Designing a minibinder against a Burkholderiaceae integrase

The target is an integrase from Burkholderiaceae, possibly just one domain of it.

Target sequence: MGTISVRERKDKSIGYTAQIRLKRGGRVAYTEAKTFDRKQAAAAWIVKREKELARPGGIEAAAQVDPLFSEVIEKYVRESIKKIGRTKAQVLNAVARAPIGEKRCSELGSTDYVDFAKSLDVLPQTASNYMSHIGAVVNVARPAWGYPLSEQALKDARRVLSHLGHTGKSAKRERRVSFAELDLLLEH

Starting 92-residue binder: NIYSLSEEEVERMEEVLEEMREALEEGEDYSDELMENMFYYARRMFFFLGHRAGWSEERINRFIRNLLPGGPQEELYEIYERTFDKVKRLMQ

Predicted structure:
Amino acid sequence: MGTISVRERKDKSIGYTAQIRLKRGGRVAYTEAKTFDRKQAAAAWIVKREKELARPGGIEAAAQVDPLFSEVIEKYVRESIKKIGRTKAQVLNAVARAPIGEKRCSELGSTDYVDFAKSLDVLPQTASNYMSHIGAVVNVARPAWGYPLSEQALKDARRVLSHLGHTGKSAKRERRVSFAELDLLLEH
Amino acid sequence: NIYSLSEEEVERMEEVLEEMREALEEGEDYSDELMENMFYYARRMFFFLGHRAGWSEERINRFIRNLLPGGPQEELYEIYERTFDKVKRLMQ
Repeated sequence: MGTISVRERKDKSIGYTAQIRLKRGGRVAYTEAKTFDRKQAAAAWIVKREKELARPGGIEAAAQVDPLFSEVIEKYVRESIKKIGRTKAQVLNAVARAPIGEKRCSELGSTDYVDFAKSLDVLPQTASNYMSHIGAVVNVARPAWGYPLSEQALKDARRVLSHLGHTGKSAKRERRVSFAELDLLLEH
Repeated sequence: NIYSLSEEEVERMEEVLEEMREALEEGEDYSDELMENMFYYARRMFFFLGHRAGWSEERINRFIRNLLPGGPQEELYEIYERTFDKVKRLMQ
């Protein structure tokens, strides 16, 4: 049976997170979570979704077309033709282990990316690097594998993070100007 | 003198470049020591080149602060390699 937990969001609104955990042979075989503005919507979703997942092959079908974000990240790392450096691998592993990694691709909204980035408590440049690596995964997983990851949710999150000062837009701009200056210095 | 480079320094700069390249080829992060050496010798090279271009010490320092911190290590390698190639040509 699914559960509903109550969470206060940063804007003081109340969110109702429905969580489904299905067991097979006494072990957890499937998890899914979704947040709603109203408790009744969360409850209705649990009933409908558990019914869908209980059909023959329902769990397997859901996992194939709408995997956990952590599973997408793991696939990305495994199937990358380019060698992934230790720093990038460490970032992606951290993302996969964070709460955002336990959500299905279709359930990822802009607030999930914003909350993840804010949880890092790092310098704006470091947060920007994390978001860039997330972007690399999303930009491959959507067109190459058809997973239901929203590009718009990520774009909105980057916009919000930059506006709030959590990512270093001005630092990136300064660096781009300095790269242009480097080119001039070296062309001499 | 902060604007001139010795042949010994150039040899050390090349060793740092090689160590950076090896780390990237192995998929390893630069060690703390390698990062410190890379910043030190990159700064030395930019003082040499910036002085030749007529830049003030203040301008050179601002350029370094805006270019080097916070970049991914592949970009730091590109910056260092290009800069060292220029220095090497000028020192010949």

The starting site is the target's C-terminal helical stretch. Binder F46, F63, L67 and I79 cover a greasy patch of target F179, L182 and L185, bordered by salt bridges to target R175, E181 and D183. All structures and outcomes here come from computation, with nothing measured at the bench. Each variant is built on and compared with the incumbent, the best design so far, and substitutions are always in the binder.

1. With F to E at position 63, L to R at 76 and K to Y at 86, predicted binding is weaker. The variant cannot be placed reliably. Binder F63 lay against target E181, L182 and L185, where a carboxylate plausibly suffers both burial and repulsion, though the three substitutions cannot be separated.

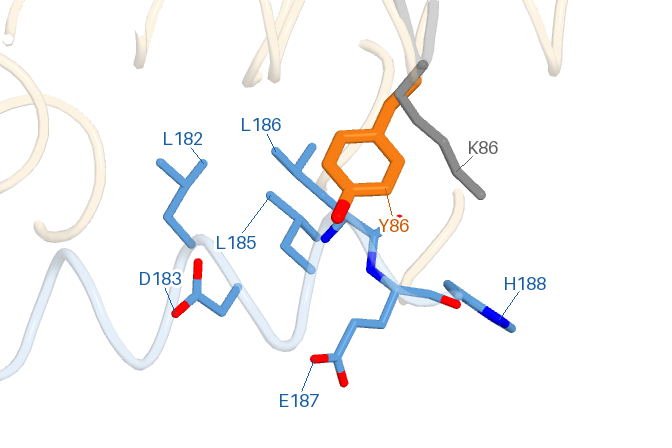
K to Y at 86 near target L186, overlaid on the earlier pose, with the old side chain gray, the new orange and target residues blue. Each close-up shows one of several predicted models, with close polar atoms joined by dashes; some don't hold up in repeat predictions, and the text doesn't count them.

2. Combining D to W at position 29, N to E at 66, L to Q at 67 and I to F at 79 lowers predicted affinity. Again the docking is uncertain. Binder L67 and I79 both covered target F179 and L182, so added polarity or bulk may spoil that fit.

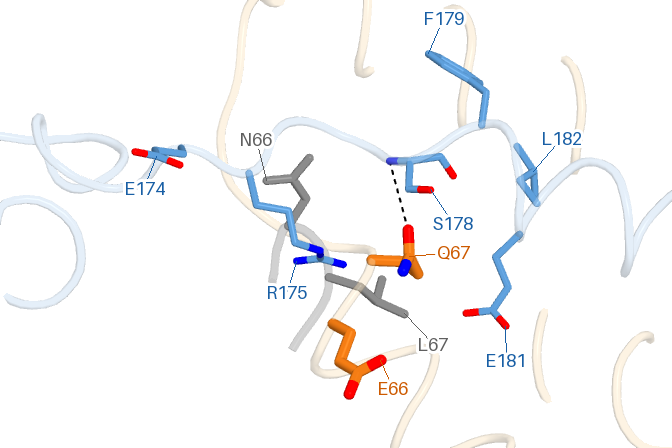
L to Q at 67 and N to E at 66, with target R175, S178, F179 and L182.

3. Substituting R to E at position 43, N to E at 61, P to L at 69 and P to N at 72 greatly improves the modelled interface, giving a new incumbent. The pose shifts, and these previously peripheral positions all engage. Binder E43 hydrogen-bonds to the backbone of target R86 and T87, at a helix start where negative charge is generally welcome, and binder E61 pairs with target R86. Binder L69 nestles against target T87, V91 and Y130, while binder N72 meets target Q125. The credit belongs to the set.

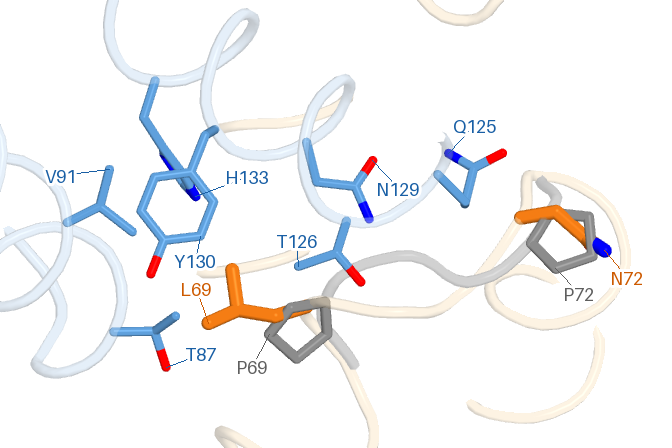
P to L at 69 and P to N at 72 near target V91, Q125 and Y130, with the old binder overlaid on the new pose.

4. The modelled interface deteriorates with I to L at position 64, G to S at 70 and E to K at 75. Binder K75 gives up the salt bridge to target R175, putting like charges together, and the backbone bonds from binder N66 and L67 to that arginine vanish. New hydrogen bonds to target Q125 and S178 apparently cannot compensate.

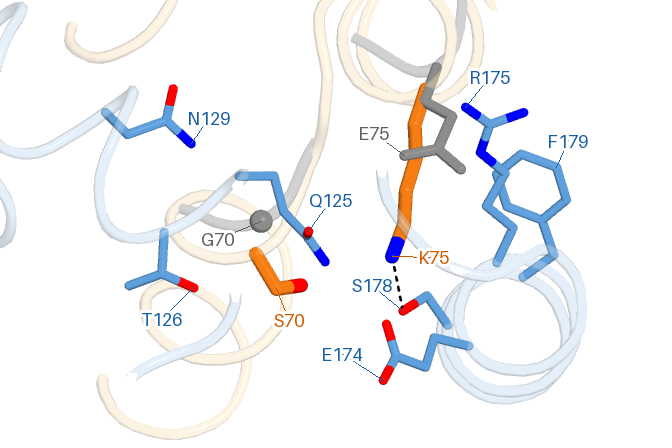
E to K at 75 and G to S at 70, with target Q125, R175 and S178.

5. With G to Q at position 70, G to P at 71 and N to S at 72, predicted affinity falls sharply. The backbone of binder G71 bonded to target Q125 and N129; the proline rests on target V177 instead, and backbone bonds to target R175 disappear too. This binder loop may need glycine's conformational freedom.

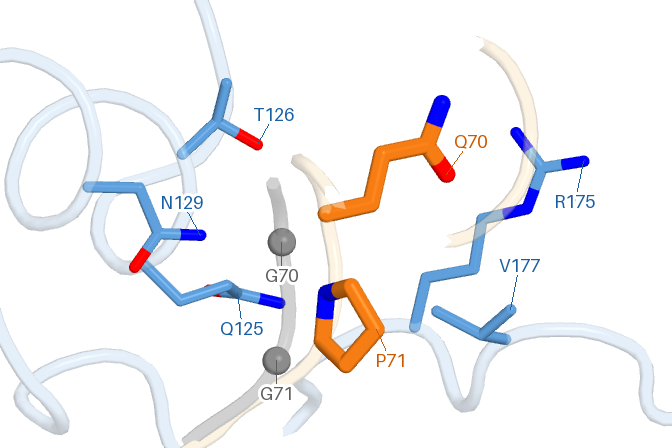
G to Q at 70 and G to P at 71, with target Q125, N129 and V177.

6. On its own, D to L at position 32 strengthens predicted binding and becomes the incumbent. Binder helix 2 trades a salt bridge with target R158 for packing against target S132, G135 and N139. Leucine probably suits the shallow surface around that glycine.

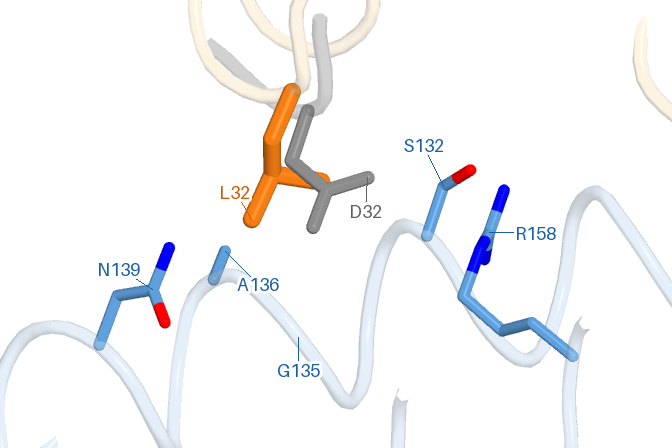
D to L at 32, with target S132, G135, N139 and R158.

7. Together, G to A at position 50, R to P at 65 and G to A at 71 are expected to hurt badly. Binder P65 touches target R86 and T87 but loses the arginine's hydrogen bond to target Q90, and may distort helix 3. Binder A71 keeps its backbone bond to target N129 but lacks the one to Q125.

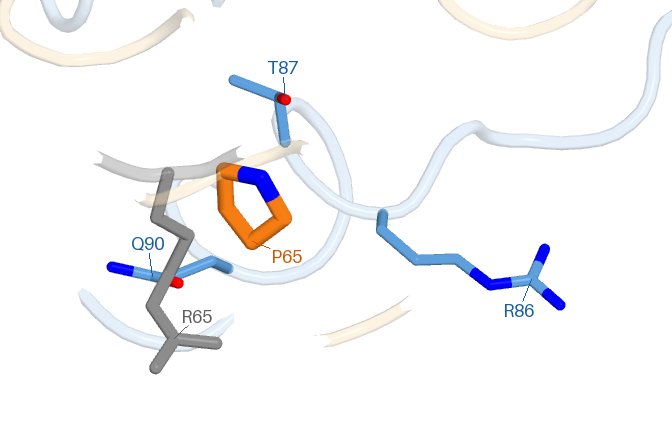
R to P at 65, with target R86, T87 and Q90.

8. Predicted binding is much weaker with L to D at position 32, N to D at 66 and G to A at 71. Binder D32 recovers target R158, but backbone bonds from binder positions 66 and 67 to target R175 are lost, as is binder E36's hold on target H133. Binder A71 keeps both backbone partners here, so any cost it carries is not evident from its contacts.

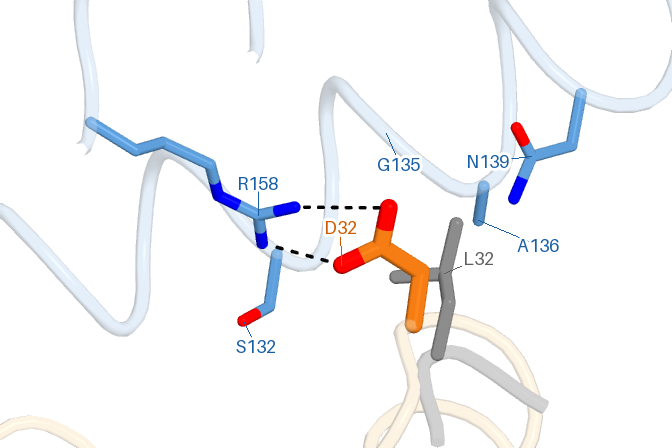
L to D at 32, with target S132, G135 and R158.

9. With F to V at position 39, E to N at 75 and R to E at 82, the modelled interface deteriorates severely. No dependable pose emerges. Binder F39 covered target N129 and H133, while binder E75 and R82 paired with target R175 and D183. Shrinking the ring, neutralizing one charge and reversing the other could each contribute.

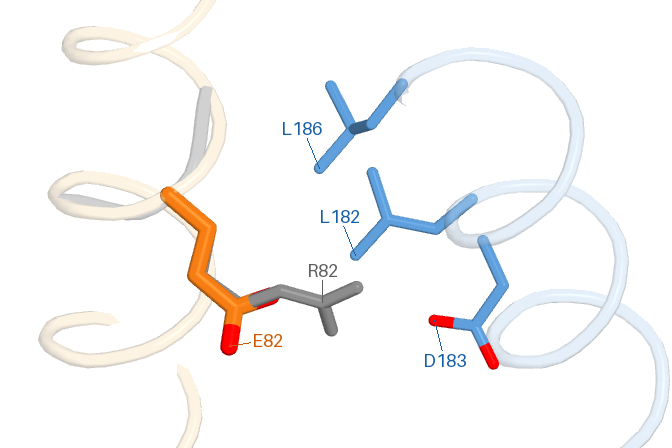
R to E at 82 near target D183 and L186, overlaid on the earlier pose.

10. Predicted affinity falls with I to F at position 2, Y to F at 40 and F to L at 63. Binder F40 keeps the tyrosine's partners, target K83 and G85, and binder F2 makes no consistent contact. Binder L63 touches target S178 but no longer L185, which binder F46 also releases, so thinner hydrophobic cover is a plausible cause.

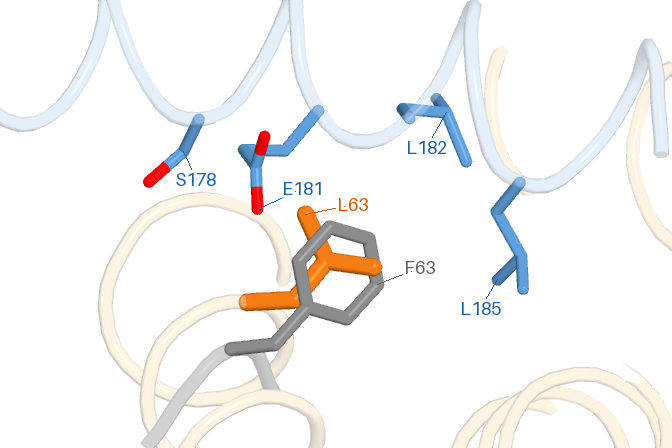
F to L at 63, with target S178, E181, L182 and L185.

11. Combining L to D at position 32, E to S at 36 and G to A at 50 improves the modelled interface, and this variant takes over. Binder D32 pairs with target R158, hydrogen-bonds to S132 and packs on G135 and A136. Binder S36 swaps a salt bridge for a hydrogen bond to target K88, and binder A50 reaches target L185. Since leucine beat aspartate in variant 6, the preference at 32 seems to depend on context, perhaps the smaller, uncharged neighbour at 36.

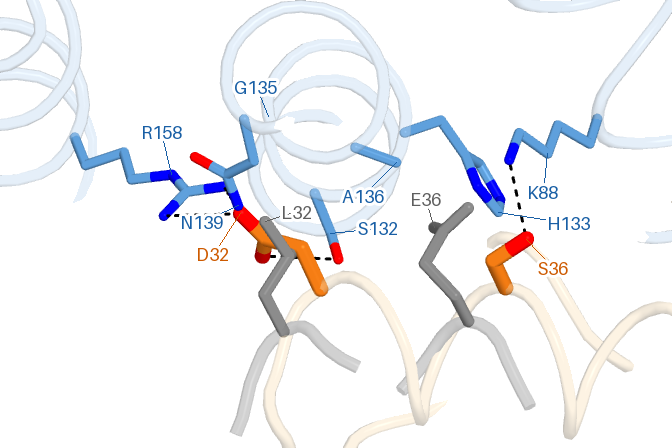
L to D at 32 and E to S at 36, with target K88, S132 and R158.

12. With N to D at position 37, T to V at 83 and M to K at 91, predicted affinity rises and the incumbent changes. Binder D37 takes over the salt bridge to target K82 from binder E33, which now hydrogen-bonds to target N139. That rearrangement is the likeliest explanation, since binder V83 only grazes target L182 and L186, and binder K91 has no regular partner.

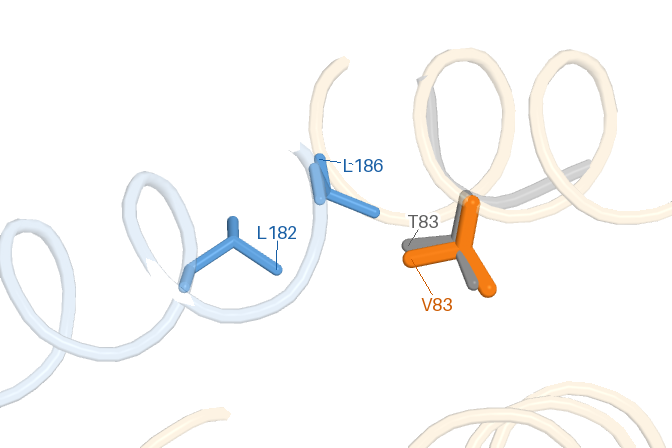
T to V at 83, with target L182 and L186.

13. Substituting E to Q at position 43, L to E at 69 and R to G at 82 weakens predicted binding drastically. The binder finds no convincing placement. Likely costs include losing the charge beside target R86, pushing a carboxylate against target V91 and Y130, and removing the salt bridge to target D183.

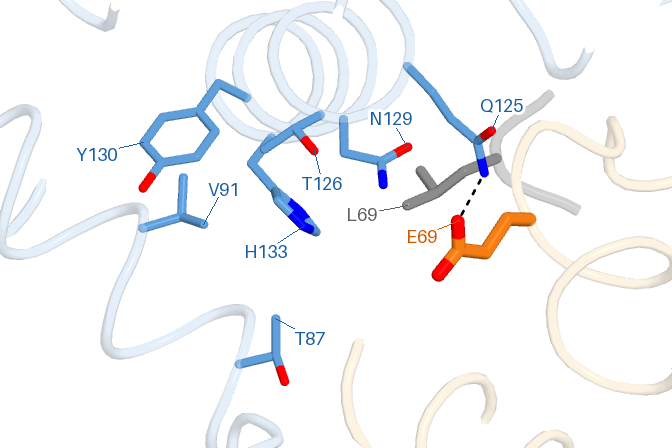
L to E at 69, with target T87, V91 and Y130.

14. Alone, F to K at position 47 makes predicted affinity plunge. Binder F47 lay against target R86, an arrangement that suits an aromatic ring and an arginine. The lysine makes no lasting contact, and binder F46 and A50 let go of target L185, suggesting the ring also steadies helix 2.

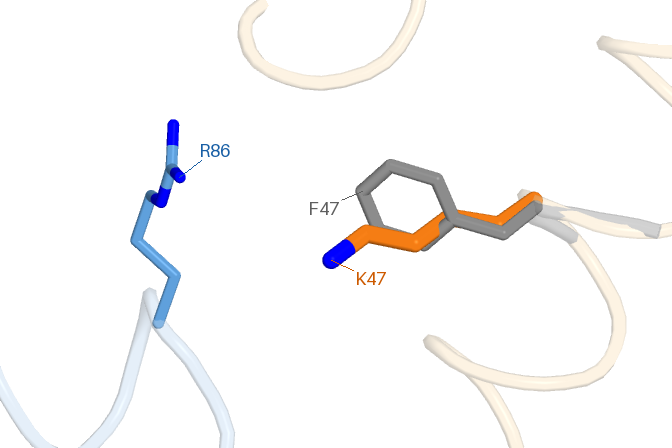
F to K at 47, with target R86.

15. The single substitution F to Q at position 47 is expected to hurt, though less than lysine. Contact with target R86 again goes, along with binder F46's packing on target L185. A neutral replacement also costs, so the ring itself appears to matter, with lysine perhaps adding repulsion.

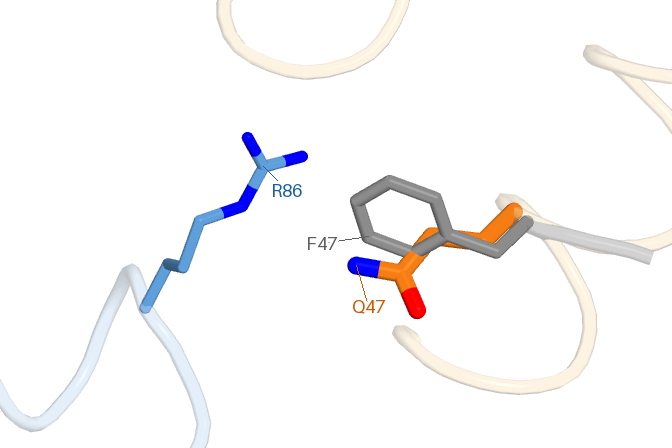
F to Q at 47, with target R86.

The best design overall is variant 12, with a confidently modelled interface and much stronger predicted binding than the start. It carries the substitutions of variants 3, 11 and 12, with position 32 back at aspartate.

Final sequence: NIYSLSEEEVERMEEVLEEMREALEEGEDYSDELMSDMFYYAERMFFFLAHRAGWSEERIERFIRNLLLGGNQEELYEIYERVFDKVKRLKQ

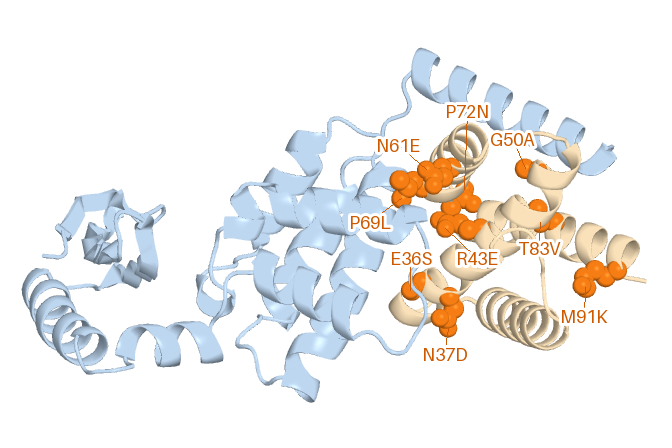
The final complex, target pale blue and binder pale orange, with side chains that differ from the start as orange spheres.

The predictions favor a binder spanning the target's C-terminal helix and its surface around R86 and N129. Target F179, L182 and L185 want hydrophobic cover, supplied by binder F46, F63, L67 and I79, ringed by binder R59, E75 and R82 pairing with target E181, R175 and D183. Target R86 favors an aromatic ring at binder position 47, the best-isolated preference, with acids at 43, 57 and 61. Binder L69 suits target V91 and Y130, and binder D37 complements target K82. Position 32 accepts leucine, or aspartate in the company of S36 and A50. The predictions argue against lysine or glutamine at 47 and, on evidence from combined substitutions, against charges in the hydrophobic patches, reversed salt bridges, proline at 65 and replacing glycine at 71.